Researcher: The target is a hemerythrin-like domain-containing protein from Pseudomonadota, possibly just one domain of it. Its sequence is: MNTKDKHMLDYPQVALAFMNHDHAEFIEMREQLLAALAKEGTTAEVDALLDRLLEHTRTHFGEEERQMREAQFPPYPMHKGEHDRVLTEMEGRVAEWKQGRDAEALRNWMDKAVGDWFVNHVGMMDFVTARFIAATQS

The starting design is a 66-residue minibinder: MSSETLLEIFEIVFEARIEEMLRRLKKQLRKTAGDEERVRRFLRDIEKALKFFRSVDEEYEKYKRR

Predicted starting complex, target first:
């Protein structure tokens, strides 16, 4: 069993290709971060991975939100609200890591809290949102 | 966009996901069993999803009445 198998998340493909691409990139970055923490990588290496992950998330959420607005997706405020909550949480966790350098706390959060949220959010809100947007584009 | 087209989109969205969603929810519940913090997060995520789905249903009902 390799490291990839230990951290695999069971999440669905959705109806929009760009979301599937961005979701896969997020998982790759999460796996890189978890691997860096497991081998006790430098604080600079972990900082760079976290900064990349946060910026990737901002960009991905922004594009989802843009398409939700263009499609006039009725529950846009609820989906954006969850995005905003997650970004605030990520920003706080990045700050906590940079202040305290607690690798166990960061690893636990990235493995469990982020992993669980990703599966739930993609499988529920993203799945429905992508179907709606794809249907408006055909 | 016509009301009829939008109603069809809502119906497609609701019909397309239930089997896979249920399978994943069962898997997540088993995975989180015995970890109180993960169970709390799971329940919170489910509650948010239910409110989200209810919001979609409420918009659908408004279009049906128009």
């Amino acid at each position: 069993m390799n490291t990839k198998d230990k951290h695999m998340l069971d999440y669905p493909q959705v109806a929009l290709a760009f979301m599937n691409h961005d979701h896969a990139e997020f998982i790759e970055m999460r796996e890189q971060l978890l691997a860096a923490l497991a081998k006790e990588g430098t604080t600079a290496e972990v900082d760079a991975l976290l900064d990349r992950l946060l910026e990737h998330t901002r960009t991905h959420f922004g594009e989802e939100e843009r398409q939700m607005r263009e499609a006039q997706f009725p529950p846009y405020p609820m989906h954006k609200g969850e995005h905003d909550r997650v970004l605030t949480e990520m920003e706080g966790r990045v700050a906590e890591w940079k202040q305290g350098r607690d690798a166990e706390a960061l690893r636990n959060w990235m493995d469990k809290a982020v992993g669980d949220w990703f599966v739930n959010h993609v499988g529920m809100m993203d799945f429905v949102t992508a179907r709606f947007i794809a249907a408006t584009q055909s | 966009m016509s009301s009829e087209t939008l109603l069809e989109i809502f119906e497609i969205v609701f019909e397309a996901r239930i089997e896979e969603m249920l399978r994943r929810l069962k898997k997540q519940l088993r995975k989180t069993a015995g970890d109180e913090e993960r169970v709390r997060r799971f329940l919170r995520d489910i509650e948010k999803a239910l409110k989200f789905f209810r919001s979609v249903d409420e918009e659908y009902e408004k279009y049906k009445r128009r």

What is the site like?

Modeller: It is mostly helical. The target offers a hydrophobic stretch running from Met124 to Phe132, beside a loop containing Phe73, Pro74 and Pro75. Charged residues, including Asp10, Glu82, Arg85, Lys112 and Asp116, lie around it. All structures and binding effects here are computed, not measured.

Researcher: What does T32S+E59R do in the first trial?

Modeller: It ranks lower than the start. Binder Thr32, in helix 2, only grazes target Asp116, while Glu59, in helix 3, rests on target Pro74. The variant has no reliable pose, so its contacts are unknown, and neither swap can be singled out.

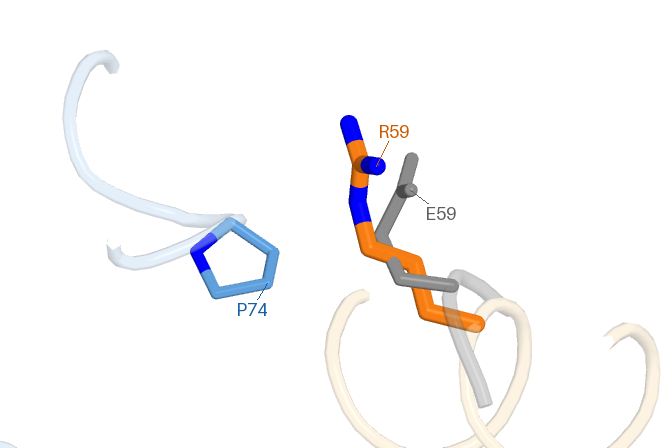
E59R near target Pro74, with the old side chain gray, the new one orange and target residues blue. Throughout, dashed lines are the polar contacts of just the one model drawn; a bond that most other predictions lack is treated as absent in the text.

Researcher: What about M21S?

Modeller: That is predicted to bind far worse. Binder Met21, in helix 2, lies against target Met124, and with serine no convincing complex emerges. A small polar side chain probably cannot replace that hydrophobic contact.

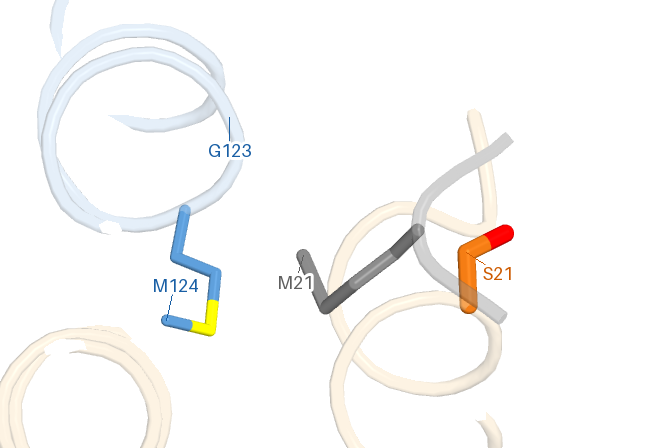
M21S, overlaid on the earlier pose, near target Gly123 and Met124.

Researcher: And R38K, in helix 3?

Modeller: It ranks far lower, and its placement becomes uncertain. Binder Arg38 packs against target Lys112 and forms a salt bridge with Asp116. Lysine keeps the charge, which suggests that arginine's reach or its flat, hydrogen-bonding guanidinium group matters too.

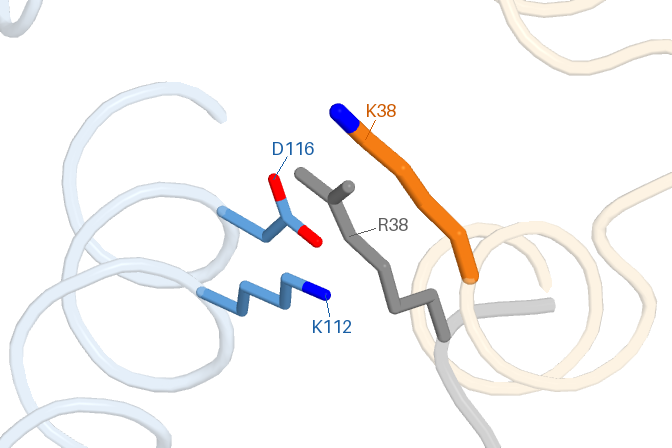
R38K beside target Lys112 and Asp116.

Researcher: How does D35W fare?

Modeller: It underperforms badly in silico. Binder Asp35, in the loop before helix 3, pairs with target Lys112. Tryptophan cannot make that salt bridge and adds bulk at a charged spot, either of which might explain why no dependable pose remains.

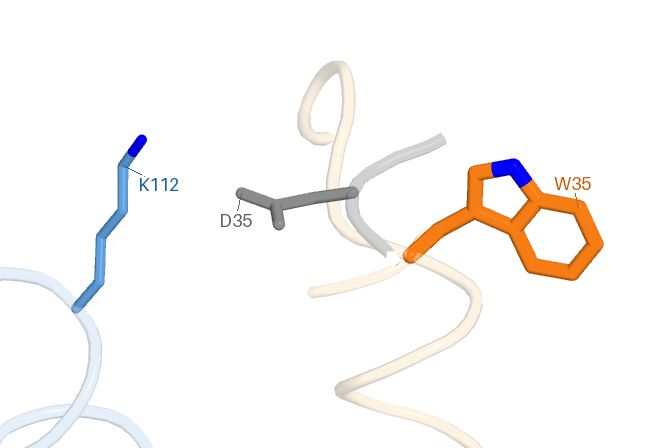
D35W, superimposed on the earlier pose, with target Lys112.

Researcher: What comes of I9V+K27L+R38H?

Modeller: This also ranks far lower, with no trustworthy pose. Binder Ile9, in helix 1, touches target Phe132, Ala135 and Thr136. Lys27, in helix 2, bridges to target Asp10, as Arg38 does to Asp116. The swaps shorten a hydrophobic side chain and put both bridges at risk, but the blame cannot be divided. The start remains the current lead.

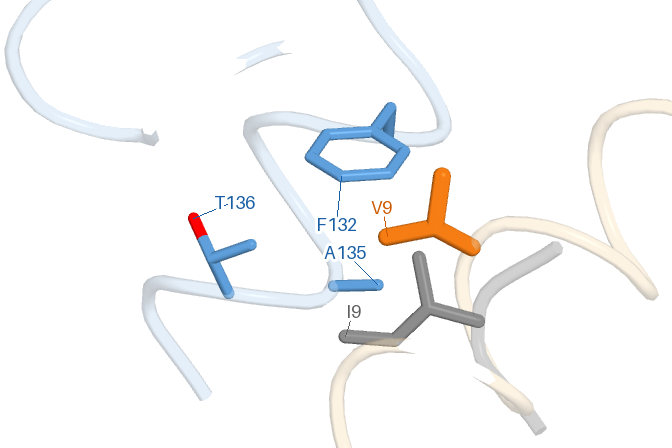
I9V, placed on the earlier pose, near target Phe132, Ala135 and Thr136.

Researcher: What does S55N change?

Modeller: The rank is about the same. Binder Ser55, in helix 3, contacts target Met78, and asparagine reaches Pro75 as well. The extra contact brings no evident benefit, so serine stays.

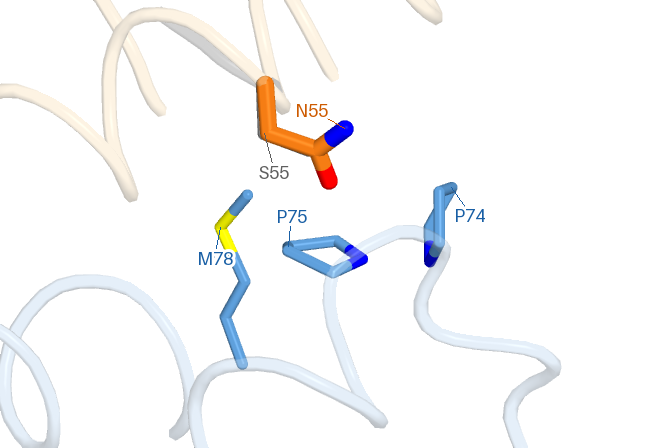
S55N beside target Pro74, Pro75 and Met78.

Researcher: And K48N+K51S, both in helix 3?

Modeller: The pair outperforms the start in silico and becomes the current lead. Binder Lys48 bridges to target Glu82 but sits close to the like charge of Arg85. Asparagine hydrogen-bonds to Glu82 without that repulsion. Binder position 51 only skims target Met78, before and after.

Nearby, binder Asp45 gains a salt bridge with target Arg85 and binder Phe52 reaches target His79, though some packing is lost elsewhere. Removing positive charge near Arg85 plausibly helps, but neither swap is tested alone.

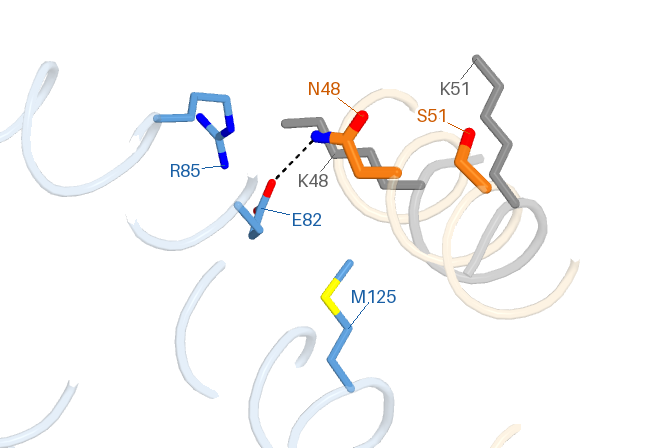
K48N+K51S with target Glu82, Arg85 and Met125.

Researcher: What happens with A16V?

Modeller: It ranks higher and is carried forward. Binder Ala16, in the loop after helix 1, hardly reaches target Arg131, whereas valine packs against Phe127. The larger nonpolar side chain seems to suit that aromatic ring, even though a salt bridge from binder Lys31 to target Asp116 disappears.

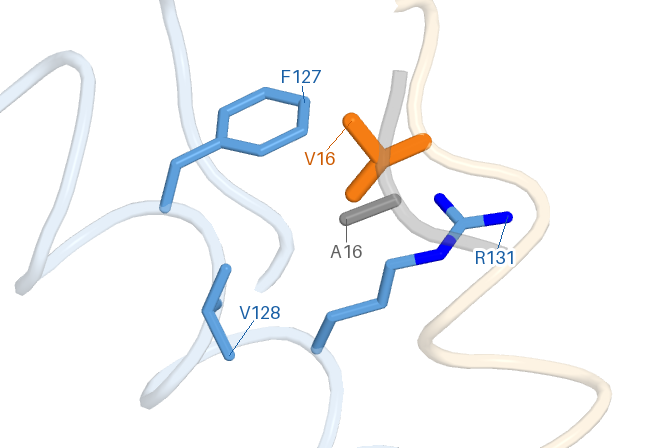
A16V near target Phe127, Val128 and Arg131.

Researcher: How about S55A?

Modeller: Predicted binding is essentially unchanged. In the current lead, binder Ser55 only brushes target Pro74, Pro75 and Met78, and alanine brushes the last two. The hydroxyl appears dispensable, but serine is kept.

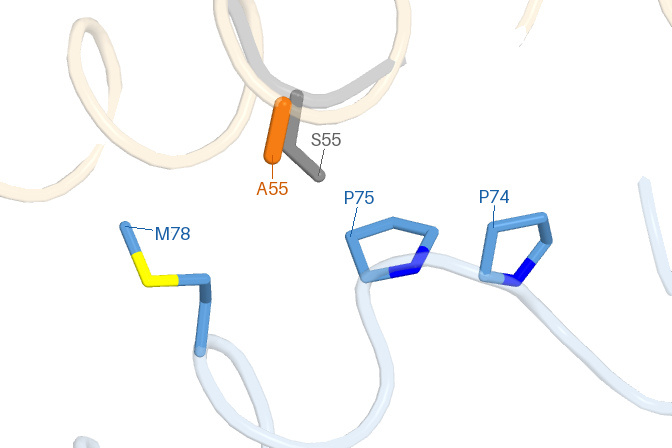
S55A with target Pro74, Pro75 and Met78.

Researcher: What does E20L do, in helix 2?

Modeller: It underperforms the current lead in silico. Neither glutamate nor leucine makes lasting contact with the target. However, binder Arg24 loses its hydrogen bond to the backbone of target Asp10 and its packing against Val119, so the effect may be indirect.

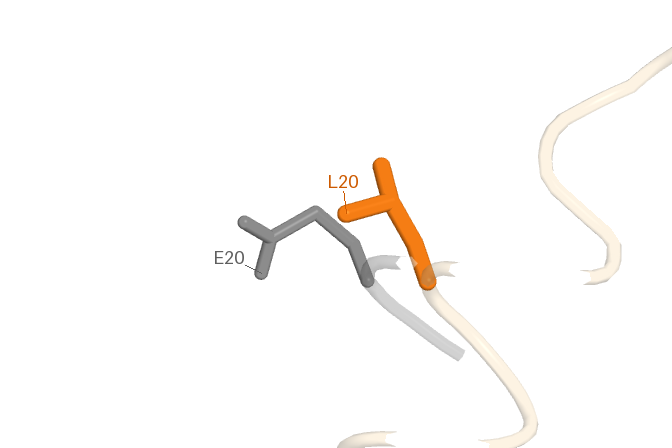
E20L, with no target residue close enough to draw.

Researcher: And R17L+F52M?

Modeller: Together they are predicted to bind far worse. Binder Arg17, in a loop, has no stable contact, while leucine reaches target Val128. Binder Phe52, in helix 3, nestles among target Phe73, Pro75, His79, Met125 and Val128. Methionine keeps these and adds Met78.

Elsewhere, binder Val13 loses target Phe132, and binder Arg24 and Gln28 lose contacts with target Val119 and the Asp116 backbone, respectively. A rigid ring may seat the binder better than a flexible chain, though Leu17 could equally be responsible.

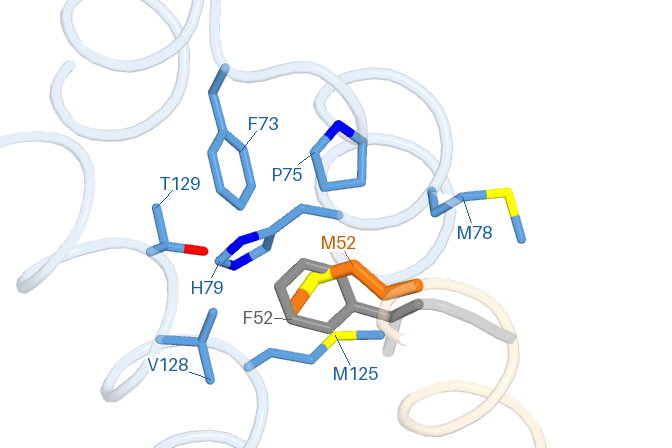
F52M among target Phe73, Pro75, Met78, His79, Met125, Val128 and Thr129.

Researcher: What about L6M, in helix 1?

Modeller: It ranks higher, giving a new current lead. Binder Leu6 scarcely touches target Phe132, but methionine packs against it. Its longer, unbranched chain probably closes the gap, and sulfur sits well against aromatic rings.

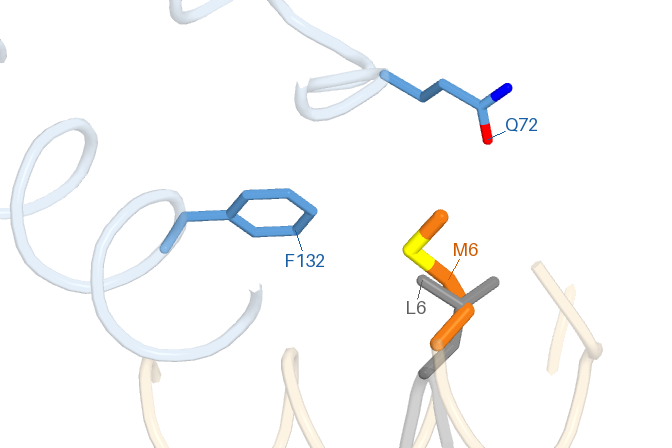
L6M near target Gln72 and Phe132.

Researcher: How does E20L fare with Met6 in place?

Modeller: Again it ranks lower. Binder position 20 still has no persistent target contact, and this time binder Lys27 loses its packing against target Asp10. Both trials disturb contacts with Asp10, so glutamate may help arrange the basic side chains of helix 2.

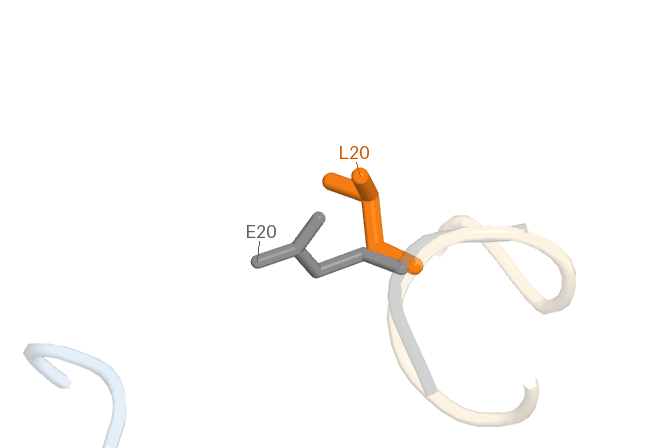
E20L, with no target residues near enough to be shown.

Researcher: And K31L, further along that helix?

Modeller: It is predicted to bind far worse, and no credible pose is found. Binder Lys31 only grazes target Leu9 and Asp116, so its contacts don't explain so large a drop. Its positive charge near Asp116 might matter.

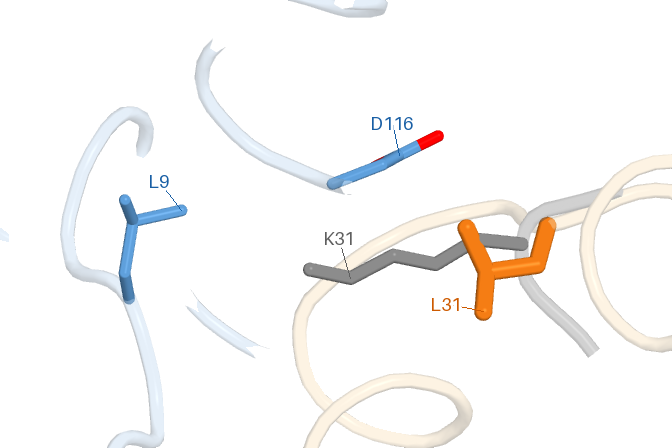
K31L, laid over the earlier pose, near target Leu9 and Asp116.

Researcher: What is the result of A33R+R44Q+E59A?

Modeller: The combination outperforms the current lead in silico and replaces it. Binder position 33, in a loop, has no steady target contact either way, and Ala59 rests on target Pro74 as glutamate does. In helix 3, binder Arg44 lies against the like-charged target Arg85, whereas glutamine hydrogen-bonds to it.

Binder Arg41 also gains a salt bridge with target Glu89, and binder Val16 packs against target Arg131. This trial cannot show which swap helps.

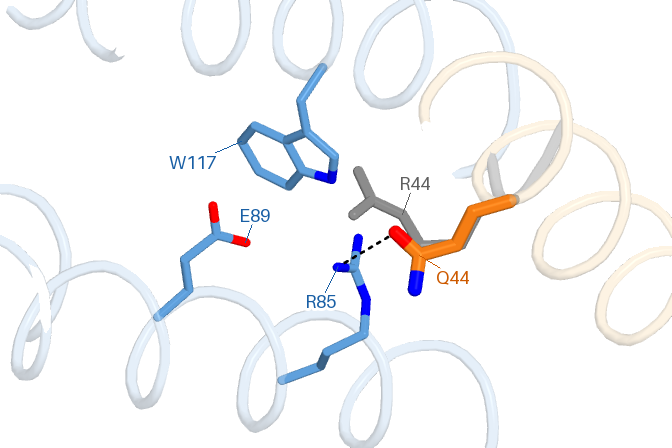
R44Q with target Arg85, Glu89 and Trp117.

Researcher: What does R24F do?

Modeller: It ranks lower. Binder Arg24, in helix 2, hydrogen-bonds to the backbone of target Asp10 and touches Pro12 and Val119. Phenylalanine lies against Val119, Asn120 and Gly123 instead, and its ring cannot make that bond. Binder Arg23 also loses its bridge to target Asp10, and binder Leu25 its contact with target Met124. The new packing apparently does not make up for these losses.

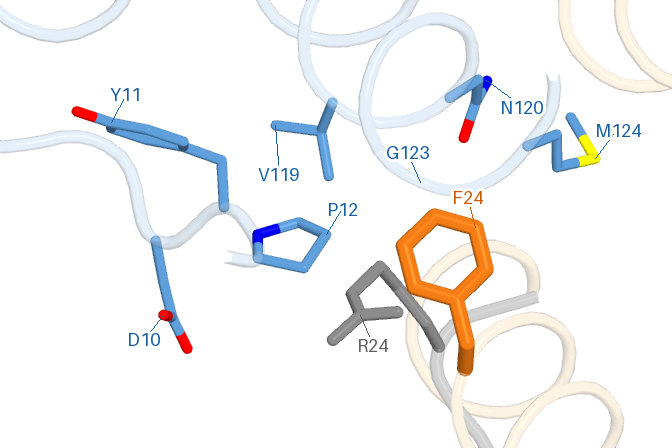
R24F near target Asp10, Tyr11, Pro12, Val119, Asn120, Gly123 and Met124.

Researcher: And the reversal, Q44R?

Modeller: It ranks about level with the current lead. The hydrogen bond to target Arg85 gives way to like charges side by side, and binder Arg41 loses its bridge to target Glu89. Glutamine stays, but despite its tidier contacts, it is unlikely to account alone for the gain from A33R+R44Q+E59A.

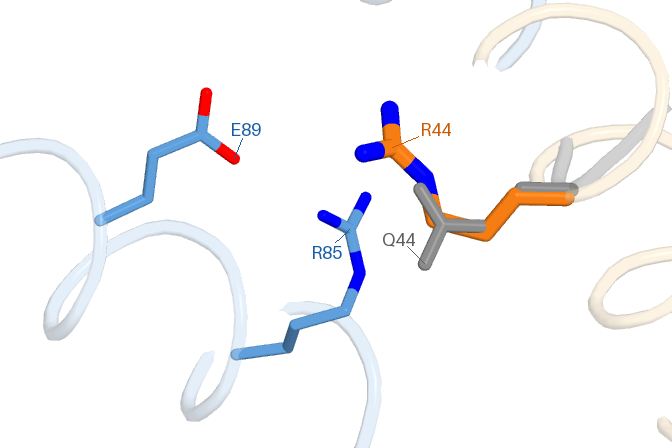
Q44R beside target Arg85 and Glu89.

Researcher: What about I12D, in helix 1?

Modeller: Binding is predicted to be worse. Binder Ile12 packs against target Arg131 and Ala135, and its backbone hydrogen-bonds to Arg131. Aspartate trades these for a salt bridge with Arg131, while binder Glu15 loses its own bridge to that arginine and Val16 stops packing against it. The new charge seems to displace an existing partner at the cost of hydrophobic contact.

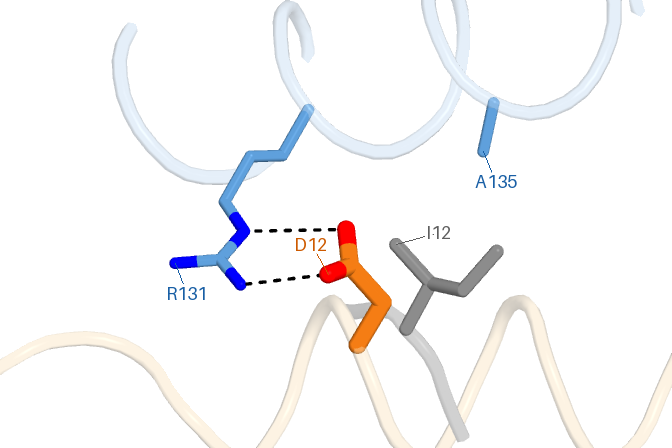
I12D with target Arg131 and Ala135.

Researcher: Which design is best overall?

Modeller: The one carrying L6M+A16V+A33R+R44Q+K48N+K51S+E59A. It ranks far higher than the start and has a confidently predicted interface. Its sequence is: MSSETMLEIFEIVFEVRIEEMLRRLKKQLRKTRGDEERVRRFLQDIENALSFFRSVDEAYEKYKRR

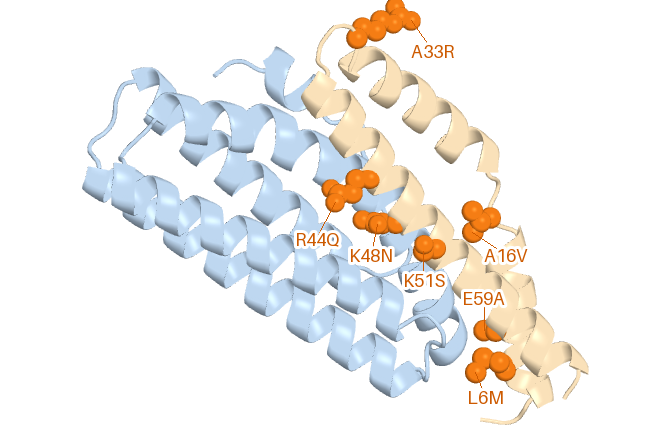
The final complex, with the target pale blue, the binder pale orange and side chains that differ from the start as orange spheres.

Researcher: So what does this target want from a binder?

Modeller: The predictions favor nonpolar side chains that reach its hydrophobic surface: binder Met6 on target Phe132, Val16 on Phe127, Met21 on Met124, and Ile12 on Arg131 and Ala135. Binder Ile9 and Phe10 also cover target Phe132, and binder Phe52 sits between target Phe73 and Val128, though these are not tested singly.

Around that surface, they favor specific polar partners: binder Asp35 for target Lys112, Arg38 for Asp116, and Arg24 for the Asp10 backbone. Neutral Asn48 appears to suit the target's Glu82 and Arg85, although it arrives together with Ser51. Binder position 55 tolerates serine, alanine or asparagine, and position 44 takes glutamine or arginine.

The predictions argue against serine at binder position 21, aspartate at 12, aromatic rings at 24 or 35, and even lysine at 38. They also favor keeping binder Glu20 and Lys31 over leucine, however little those residues appear to touch the target.